Scientist: How can an antibody grip a surface that mixes exposed hydrophobic side chains, charges of both signs and a tail of alanines and glycines? That is the problem posed by the thiamine biosynthesis protein ThiS from bacterium B17.

The target sequence is MKLVVNGNQYEHNGEGTISSLLGELQIECTKAAVMVNDSVVKRDQHSSAGLKPGDRVEILTFAAGG

The starting Fv is VH: QVQLQQPGAELVQPGTSVRLSCKASGYTFTDYIMHWVKQRPGQGLEWIGEIDPDNGNTNYNEKFKTKATLTVDKSSSTAYMQLSSLTSEDSAVYYCTRSDKLGYPFPYWGQGTLVTVSA VL: DIQMTQSPASLSASVGETVTITCRASGNVGIYLAWYQQKQGKSPQLLVYNLDFLADGVPSRFSGSESGTQYSLKINSLQPEDFGSYYCQHYRDGRWTFGSGTKLELK

Predicted structure:
Amino acid sequence: MKLVVNGNQYEHNGEGTISSLLGELQIECTKAAVMVNDSVVKRDQHSSAGLKPGDRVEILTFAAGG
Amino acid sequence: QVQLQQPGAELVQPGTSVRLSCKASGYTFTDYIMHWVKQRPGQGLEWIGEIDPDNGNTNYNEKFKTKATLTVDKSSSTAYMQLSSLTSEDSAVYYCTRSDKLGYPFPYWGQGTLVTVSA
Amino acid sequence: DIQMTQSPASLSASVGETVTITCRASGNVGIYLAWYQQKQGKSPQLLVYNLDFLADGVPSRFSGSESGTQYSLKINSLQPEDFGSYYCQHYRDGRWTFGSGTKLELK
């Protein structure tokens, strides 16, 4: 399905969950904050929350320290 | 360890300019964004602006666009902020603080420079 | 610009109490939210970033949350070292805005 991830067009080829999207992007699930269409999705819902074609996904990761 | 070193105080006269320094150590200076924050005595925090040390690109709070000028010296890992046309409203503590280029919080802060503009 | 209205401006509490500090945003800032602690005469310290992640070394008695455009910092079982000032901050769309602050004082 086609998504917009951090402002860029992205073709998601996984199960259509936030967890599968993070896995495709090689982003550690425990270190990601996610919004879908301007709504926060809590980390305990990442494996159950479904994505739809055209969804706008914003992902923040933060590596602590220098 | 990450350190941002600032002078403790600057005493300056109205109508003049001052250049504040922030010397970074313990990390790769050009990999992170440097920010400046103002705090008047007993008041809250105000974001002044940011500079990317790798390319010199700046972004300013509109309130400070004519007051502050941000620069860097890559060879000394030092960020600078020049404050122009000083008035008593510029008397404050000025912090430098660092963010990464992803997920922009401020985990490291300098100790602040107290600028006193004396009449 | 999205403004952050922080409340209360000051709060008195005893050691062992649970307190909540709130910021209301004039627009949606979502996950682009942080909380800072500032002790008297010291620089601010990051507590919470990206809405609800604890910064390194921050005890688990601190937590961040949201409901709509309202963002909260909760401190369970206050300790003596928790007294000081607290600031929210948003950083959505290259805009950096601090809340007005909450002074947390020992009763």

Colleague: It calls for matching both shape and charge. Every structure and outcome here is computed, with binding judged from predicted interfaces rather than measured. Numbering runs sequentially along each chain, and residues without a VH or VL label belong to the target.

Scientist: What does VH Tyr32→His / VL Phe53→Trp do?

Colleague: The calculation strongly disfavors it and finds no reliable pose. VL Phe53, in CDR-L2, originally lies against Thr30 through Ala33 and Arg43, while VH Tyr32 has no steady contact. Tryptophan may be too bulky, but neither substitution is isolated.

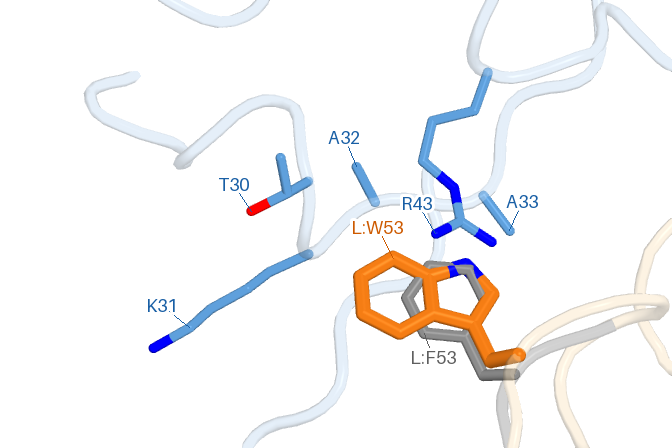
VL Phe53→Trp beside Thr30 through Ala33 and Arg43, with the old side chain gray, the new one orange and the target blue. Only one of the repeated predictions is pictured each time, with dashes for its possible hydrogen bonds; the description keeps to bonds found in a majority of the models.

Scientist: And VH Tyr32→Ser / VL Tyr32→Trp / VL Asp56→Tyr / VL Arg92→Val?

Colleague: Strongly disfavored, with no dependable pose. VL Tyr32, in CDR-L1, normally rests on Met35 and Leu60 and hydrogen-bonds to Glu58, while VL Arg92 forms salt bridges with Asp38 and Glu58. Losing both the hydroxyl and the charge plausibly leaves this acidic patch without partners. VL Asp56 only grazes Ala64.

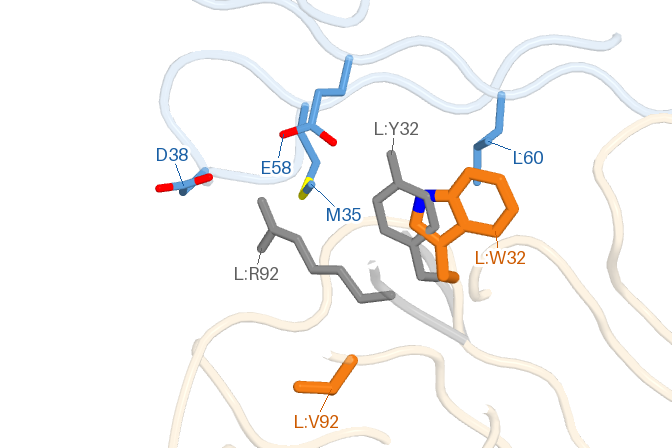
VL Tyr32→Trp / VL Arg92→Val laid onto the starting pose, near Met35, Asp38, Glu58 and Leu60.

Scientist: How about VH Tyr32→Thr / VL Asn50→Gln / VL Tyr91→His / VL Arg92→Pro?

Colleague: This is also heavily disfavored, and its placement is uncertain. Proline cannot replace the salt bridges of VL Arg92 and may distort CDR-L3. VL Asn50 sits against Leu60, which VL Tyr91 brushes, so that packing could suffer too. All three variants also replace VH Tyr32, whose contribution cannot be separated.

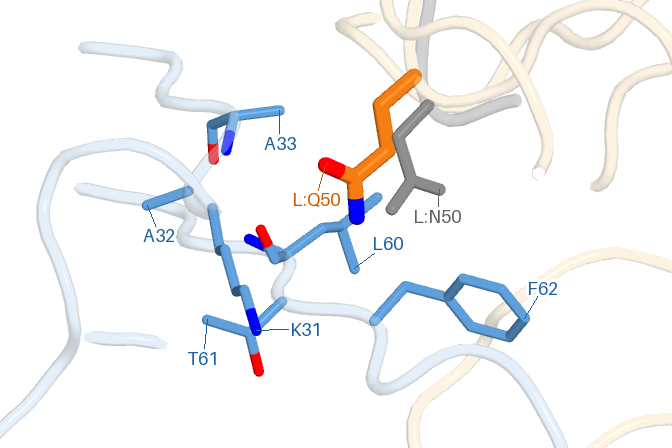
VL Asn50→Gln laid onto the starting pose, near Lys31 through Ala33 and Leu60 through Phe62.

Scientist: What about VL Asp52→Ser alone?

Colleague: The calculation disfavors it. This CDR-L2 aspartate forms a salt bridge with the helical Arg43, which neutral serine hardly reaches. The charge pair appears to matter.

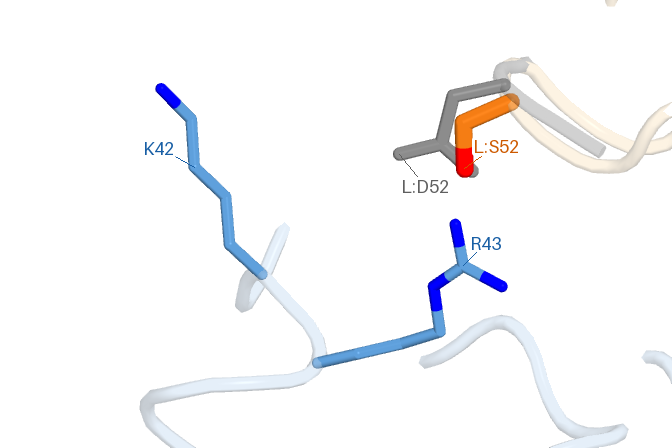
VL Asp52→Ser near Lys42 and Arg43.

Scientist: How does VL Ile31→Leu / VL Phe53→Tyr fare?

Colleague: It is strongly disfavored, and no trustworthy pose emerges. VL Ile31, in CDR-L1, nestles against the strand residues Ala33, Val34, Met35 and Leu60, plus Val40. Leucine branches differently and tyrosine adds a hydroxyl, so either could upset a close fit.

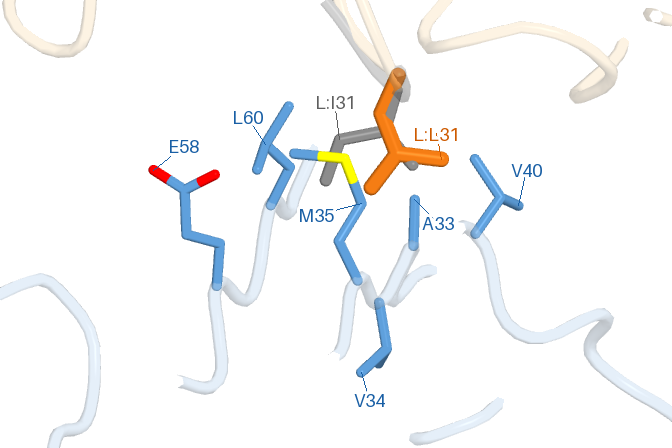
VL Ile31→Leu among Ala33, Val34, Met35, Val40, Glu58 and Leu60.

Scientist: And VH Ile33→Asn / VL Tyr91→Phe?

Colleague: That variant is favored and becomes the current lead, carrying both substitutions forward. In CDR-L3, the tyrosine only skims Leu60, whereas phenylalanine packs against it. Dropping the hydroxyl plausibly suits this nonpolar neighbor. VH residue 33 has no steady contact either way, though it could act indirectly.

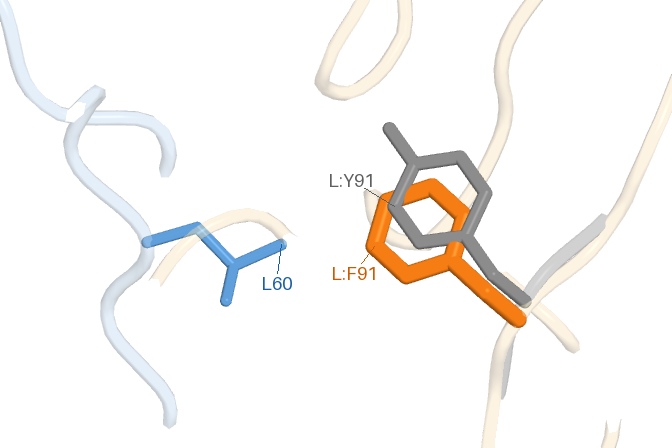
VL Tyr91→Phe beside Leu60.

Scientist: From there, what does VL Tyr49→Ala / VL Phe91→Met give?

Colleague: A result disfavored by the calculation. Alanine at framework position 49 still touches Phe62, but offers much less surface than tyrosine. Methionine loses Leu60, and VH Asp100 and VH Pro107 lose Phe62. Thinner hydrophobic packing is a likely cause.

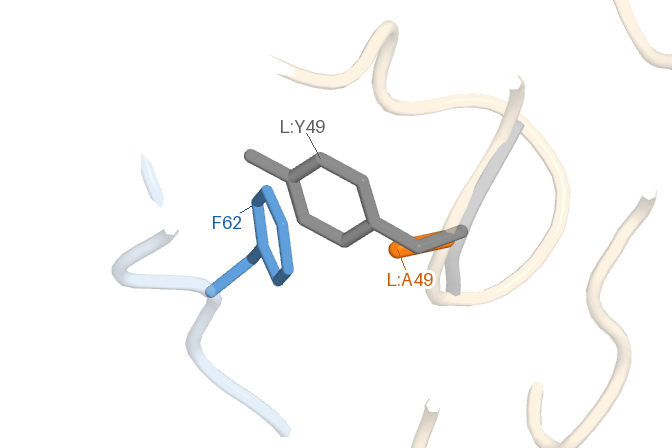
VL Tyr49→Ala beside Phe62.

Scientist: What if the only substitution is VL Phe91→Lys?

Colleague: The calculation strongly disfavors that, leaving the pose unresolved. A flexible, charged side chain replaces the ring against Leu60, and burying that charge would probably be costly.

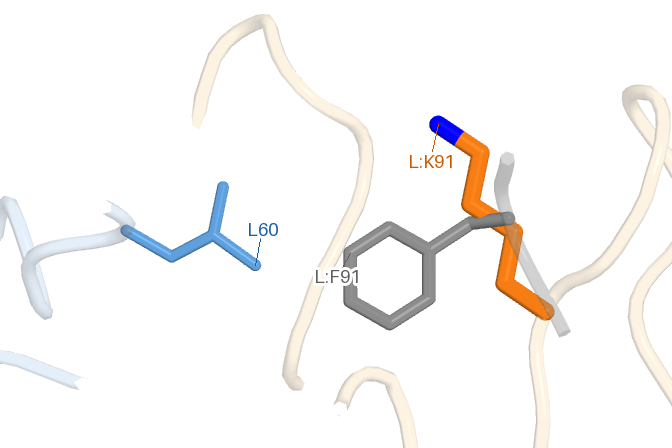
VL Phe91→Lys beside Leu60.

Scientist: How about VH Asp100→Asn / VH Leu102→Ile / VL Asn28→Glu / VL Tyr49→His?

Colleague: Heavily disfavored. In CDR-H3, VH Asp100 lies against Phe62 and Ala63, but asparagine only brushes Gly66, and VH residue 102 stays marginal. VL Asn28 hydrogen-bonds to the backbone of Asp38, a bond that glutamate loses while bringing like charges together. Histidine keeps Phe62, but other contacts with Val34, Leu60 and Phe62 disappear. New ones, VH Tyr104 with Gly66 and VL Phe53 with Phe62, apparently do not compensate.

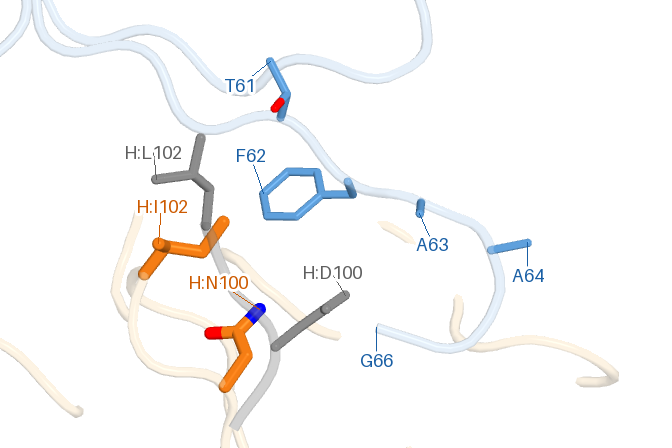
VH Asp100→Asn / VH Leu102→Ile near Thr61 through Ala64 and Gly66.

Scientist: What does VL Phe53→Ile do by itself?

Colleague: It is disfavored. The lead's ring spans Lys31, Ala32, Ala33 and Arg43, while isoleucine keeps only Lys31. VH Asp100 and VH Pro107 also slip off Phe62. A broad, flat side chain seems to count for more than hydrophobicity alone.

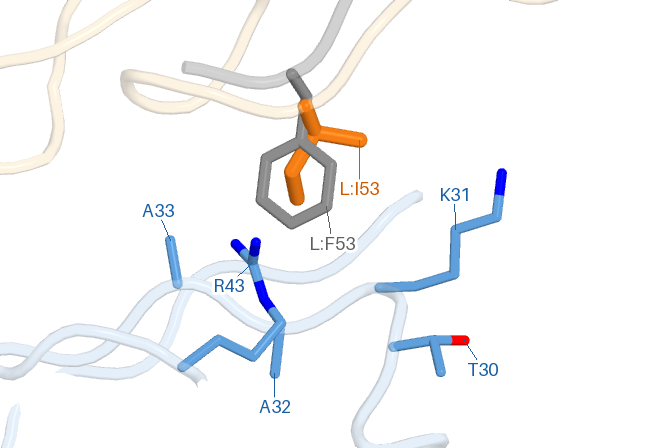
VL Phe53→Ile near Thr30 through Ala33 and Arg43.

Scientist: And VH Asp100→Met / VL Tyr32→Leu?

Colleague: The pair is strongly disfavored, with no credible pose. Leucine cannot supply the tyrosine's hydrogen bond to Glu58 or its flat face over Met35 and Leu60. Methionine also changes the side chain against Phe62 and Ala63, so either could be responsible.

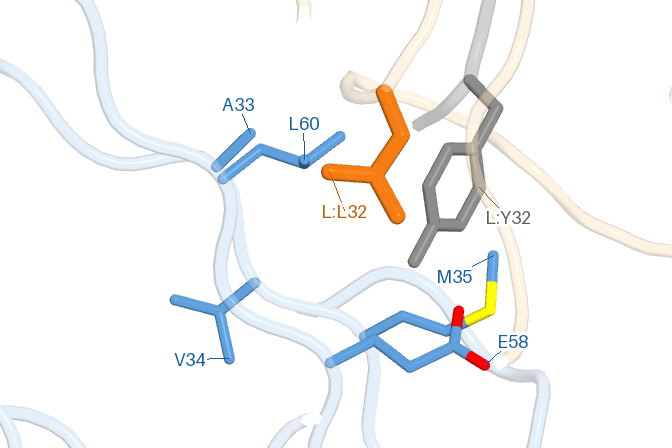
VL Tyr32→Leu near Ala33 through Met35, Glu58 and Leu60.

Scientist: What happens with VH Gly103→Ser?

Colleague: The calculation favors it, making it the current lead. The contacts do not explain why: neither residue steadily touches the target, and VH Asp100 even loses Phe62. Serine might restrict the flexibility of CDR-H3, but that is conjecture.

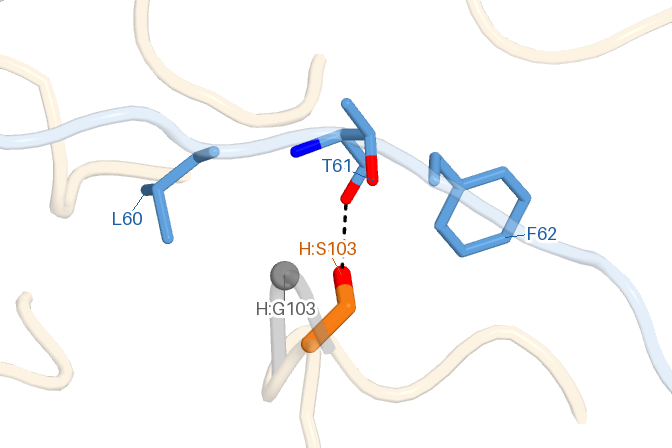
VH Gly103→Ser near Leu60, Thr61 and Phe62.

Scientist: On that background, how is VL Tyr49→Leu / VL Phe53→Glu?

Colleague: Disfavored. Leucine still meets Phe62, and glutamate gains a salt bridge with Arg43, but the ring's coverage of Lys31 through Ala33 is gone. The added charge pair apparently cannot make up for replacing both aromatic side chains.

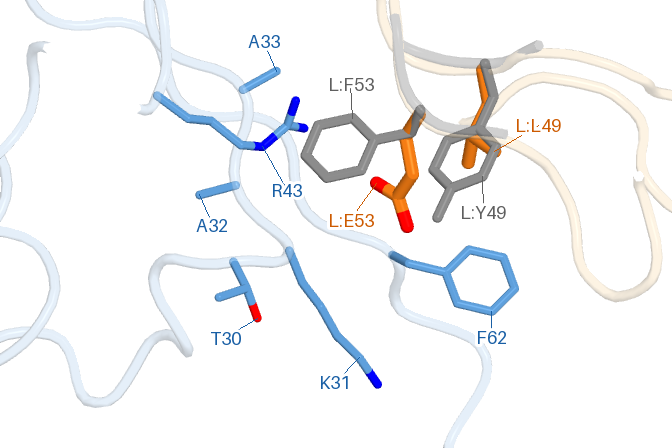
VL Tyr49→Leu / VL Phe53→Glu near Thr30 through Ala33, Arg43 and Phe62.

Scientist: And VH Ser103→Asp / VL Asp52→Glu?

Colleague: That is strongly disfavored by the calculation. Glutamate preserves the salt bridge with Arg43, and VH residue 103 still has no steady contact, so the contacts offer no explanation. The longer acid or the new loop charge might be at fault.

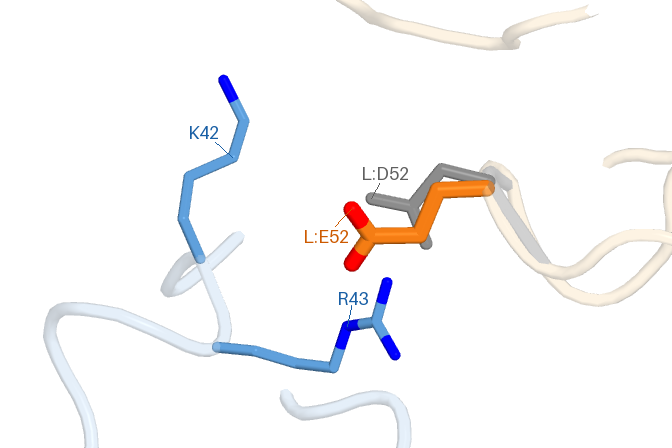
VL Asp52→Glu near Lys42 and Arg43.

Scientist: What about VL Asn28→Asp / VL Phe53→Ile?

Colleague: The calculation heavily disfavors it. Isoleucine again retains only Lys31, and aspartate, lacking the amide donor, loses the bond to the Asp38 backbone. The drop exceeds that for isoleucine alone, suggesting an added cost at VL position 28, although the leads differ.

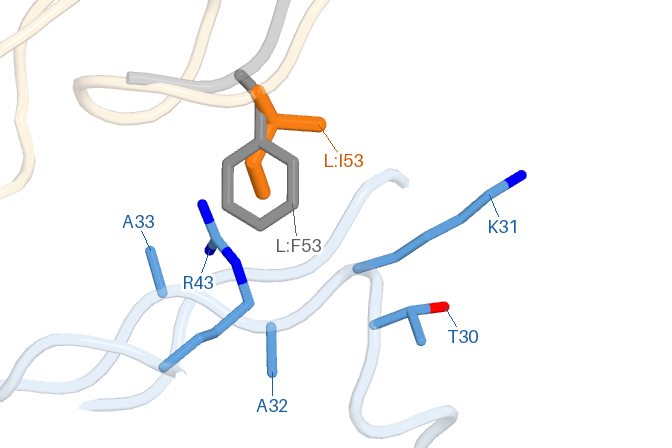
VL Phe53→Ile near Thr30 through Ala33 and Arg43.

Scientist: How does VH Leu102→Tyr / VH Ser103→Gly / VL Asp93→Asn / VL Gly94→Asn fare?

Colleague: It is favored and becomes the current lead. VH Leu102 has no steady contact, but tyrosine packs against Thr61 and Phe62. VH Asp100 regains Phe62 and hydrogen-bonds to the backbone of Ala63, while VH Arg98 bonds to that of Ala64. The other three substituted positions have no steady contact before or after. A better hold on the tail is a plausible reason, though no single substitution can take the credit.

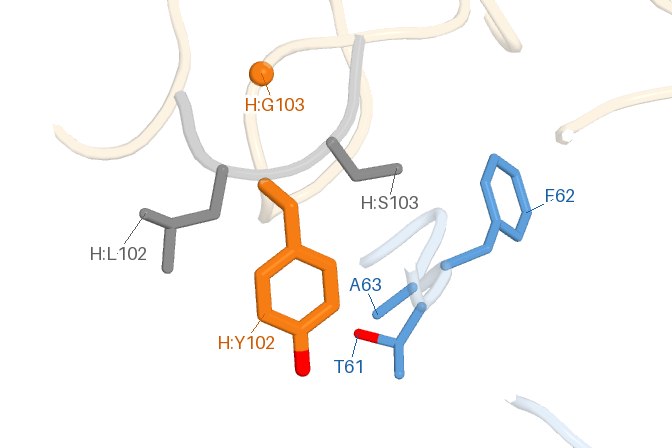
VH Leu102→Tyr / VH Ser103→Gly near Thr61, Phe62 and Ala63.

Scientist: Which design is best overall?

Colleague: That one, strongly favored over the start and with a confidently predicted interface. It carries VH Ile33→Asn / VH Leu102→Tyr / VL Tyr91→Phe / VL Asp93→Asn / VL Gly94→Asn, with VH position 103 back to glycine.

Its sequence is VH: QVQLQQPGAELVQPGTSVRLSCKASGYTFTDYNMHWVKQRPGQGLEWIGEIDPDNGNTNYNEKFKTKATLTVDKSSSTAYMQLSSLTSEDSAVYYCTRSDKYGYPFPYWGQGTLVTVSA VL: DIQMTQSPASLSASVGETVTITCRASGNVGIYLAWYQQKQGKSPQLLVYNLDFLADGVPSRFSGSESGTQYSLKINSLQPEDFGSYYCQHFRNNRWTFGSGTKLELK

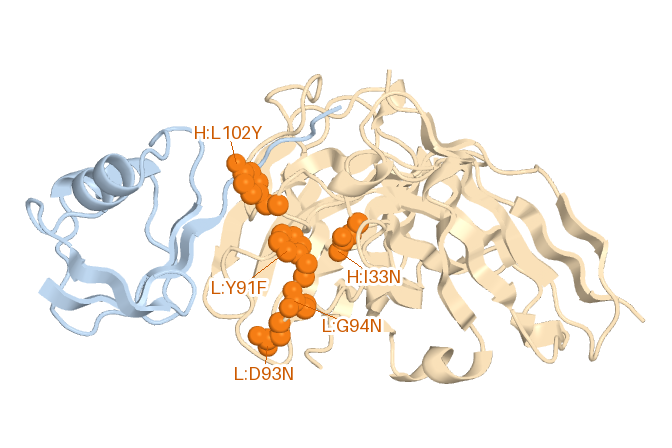
The whole final complex, with the target pale blue, the binder pale orange and side chains that differ from the start as orange spheres.

Scientist: So what does this target want from a binder?

Colleague: The predictions favor close nonpolar packing bordered by matched polar groups. The clearest preferences are phenylalanine at VL 53 over Lys31 through Ala33, phenylalanine at VL 91 against Leu60, and aspartate at VL 52 opposite Arg43.

Combined substitutions suggest, less directly, keeping VL Ile31 on the hydrophobic strands, VL Tyr32 and VL Arg92 at the acidic patch, and the VL Asn28 amide by Asp38. In the best model, VL Tyr49 and VH Tyr102 lie against Phe62, while VH Arg98, VH Asp100 and VH Lys101 hydrogen-bond to the tail's backbone.

The calculations argue against placing lysine beside Leu60, adding acids near Asp38, trading the contacting rings for smaller side chains, or assuming that a conservative substitution is harmless.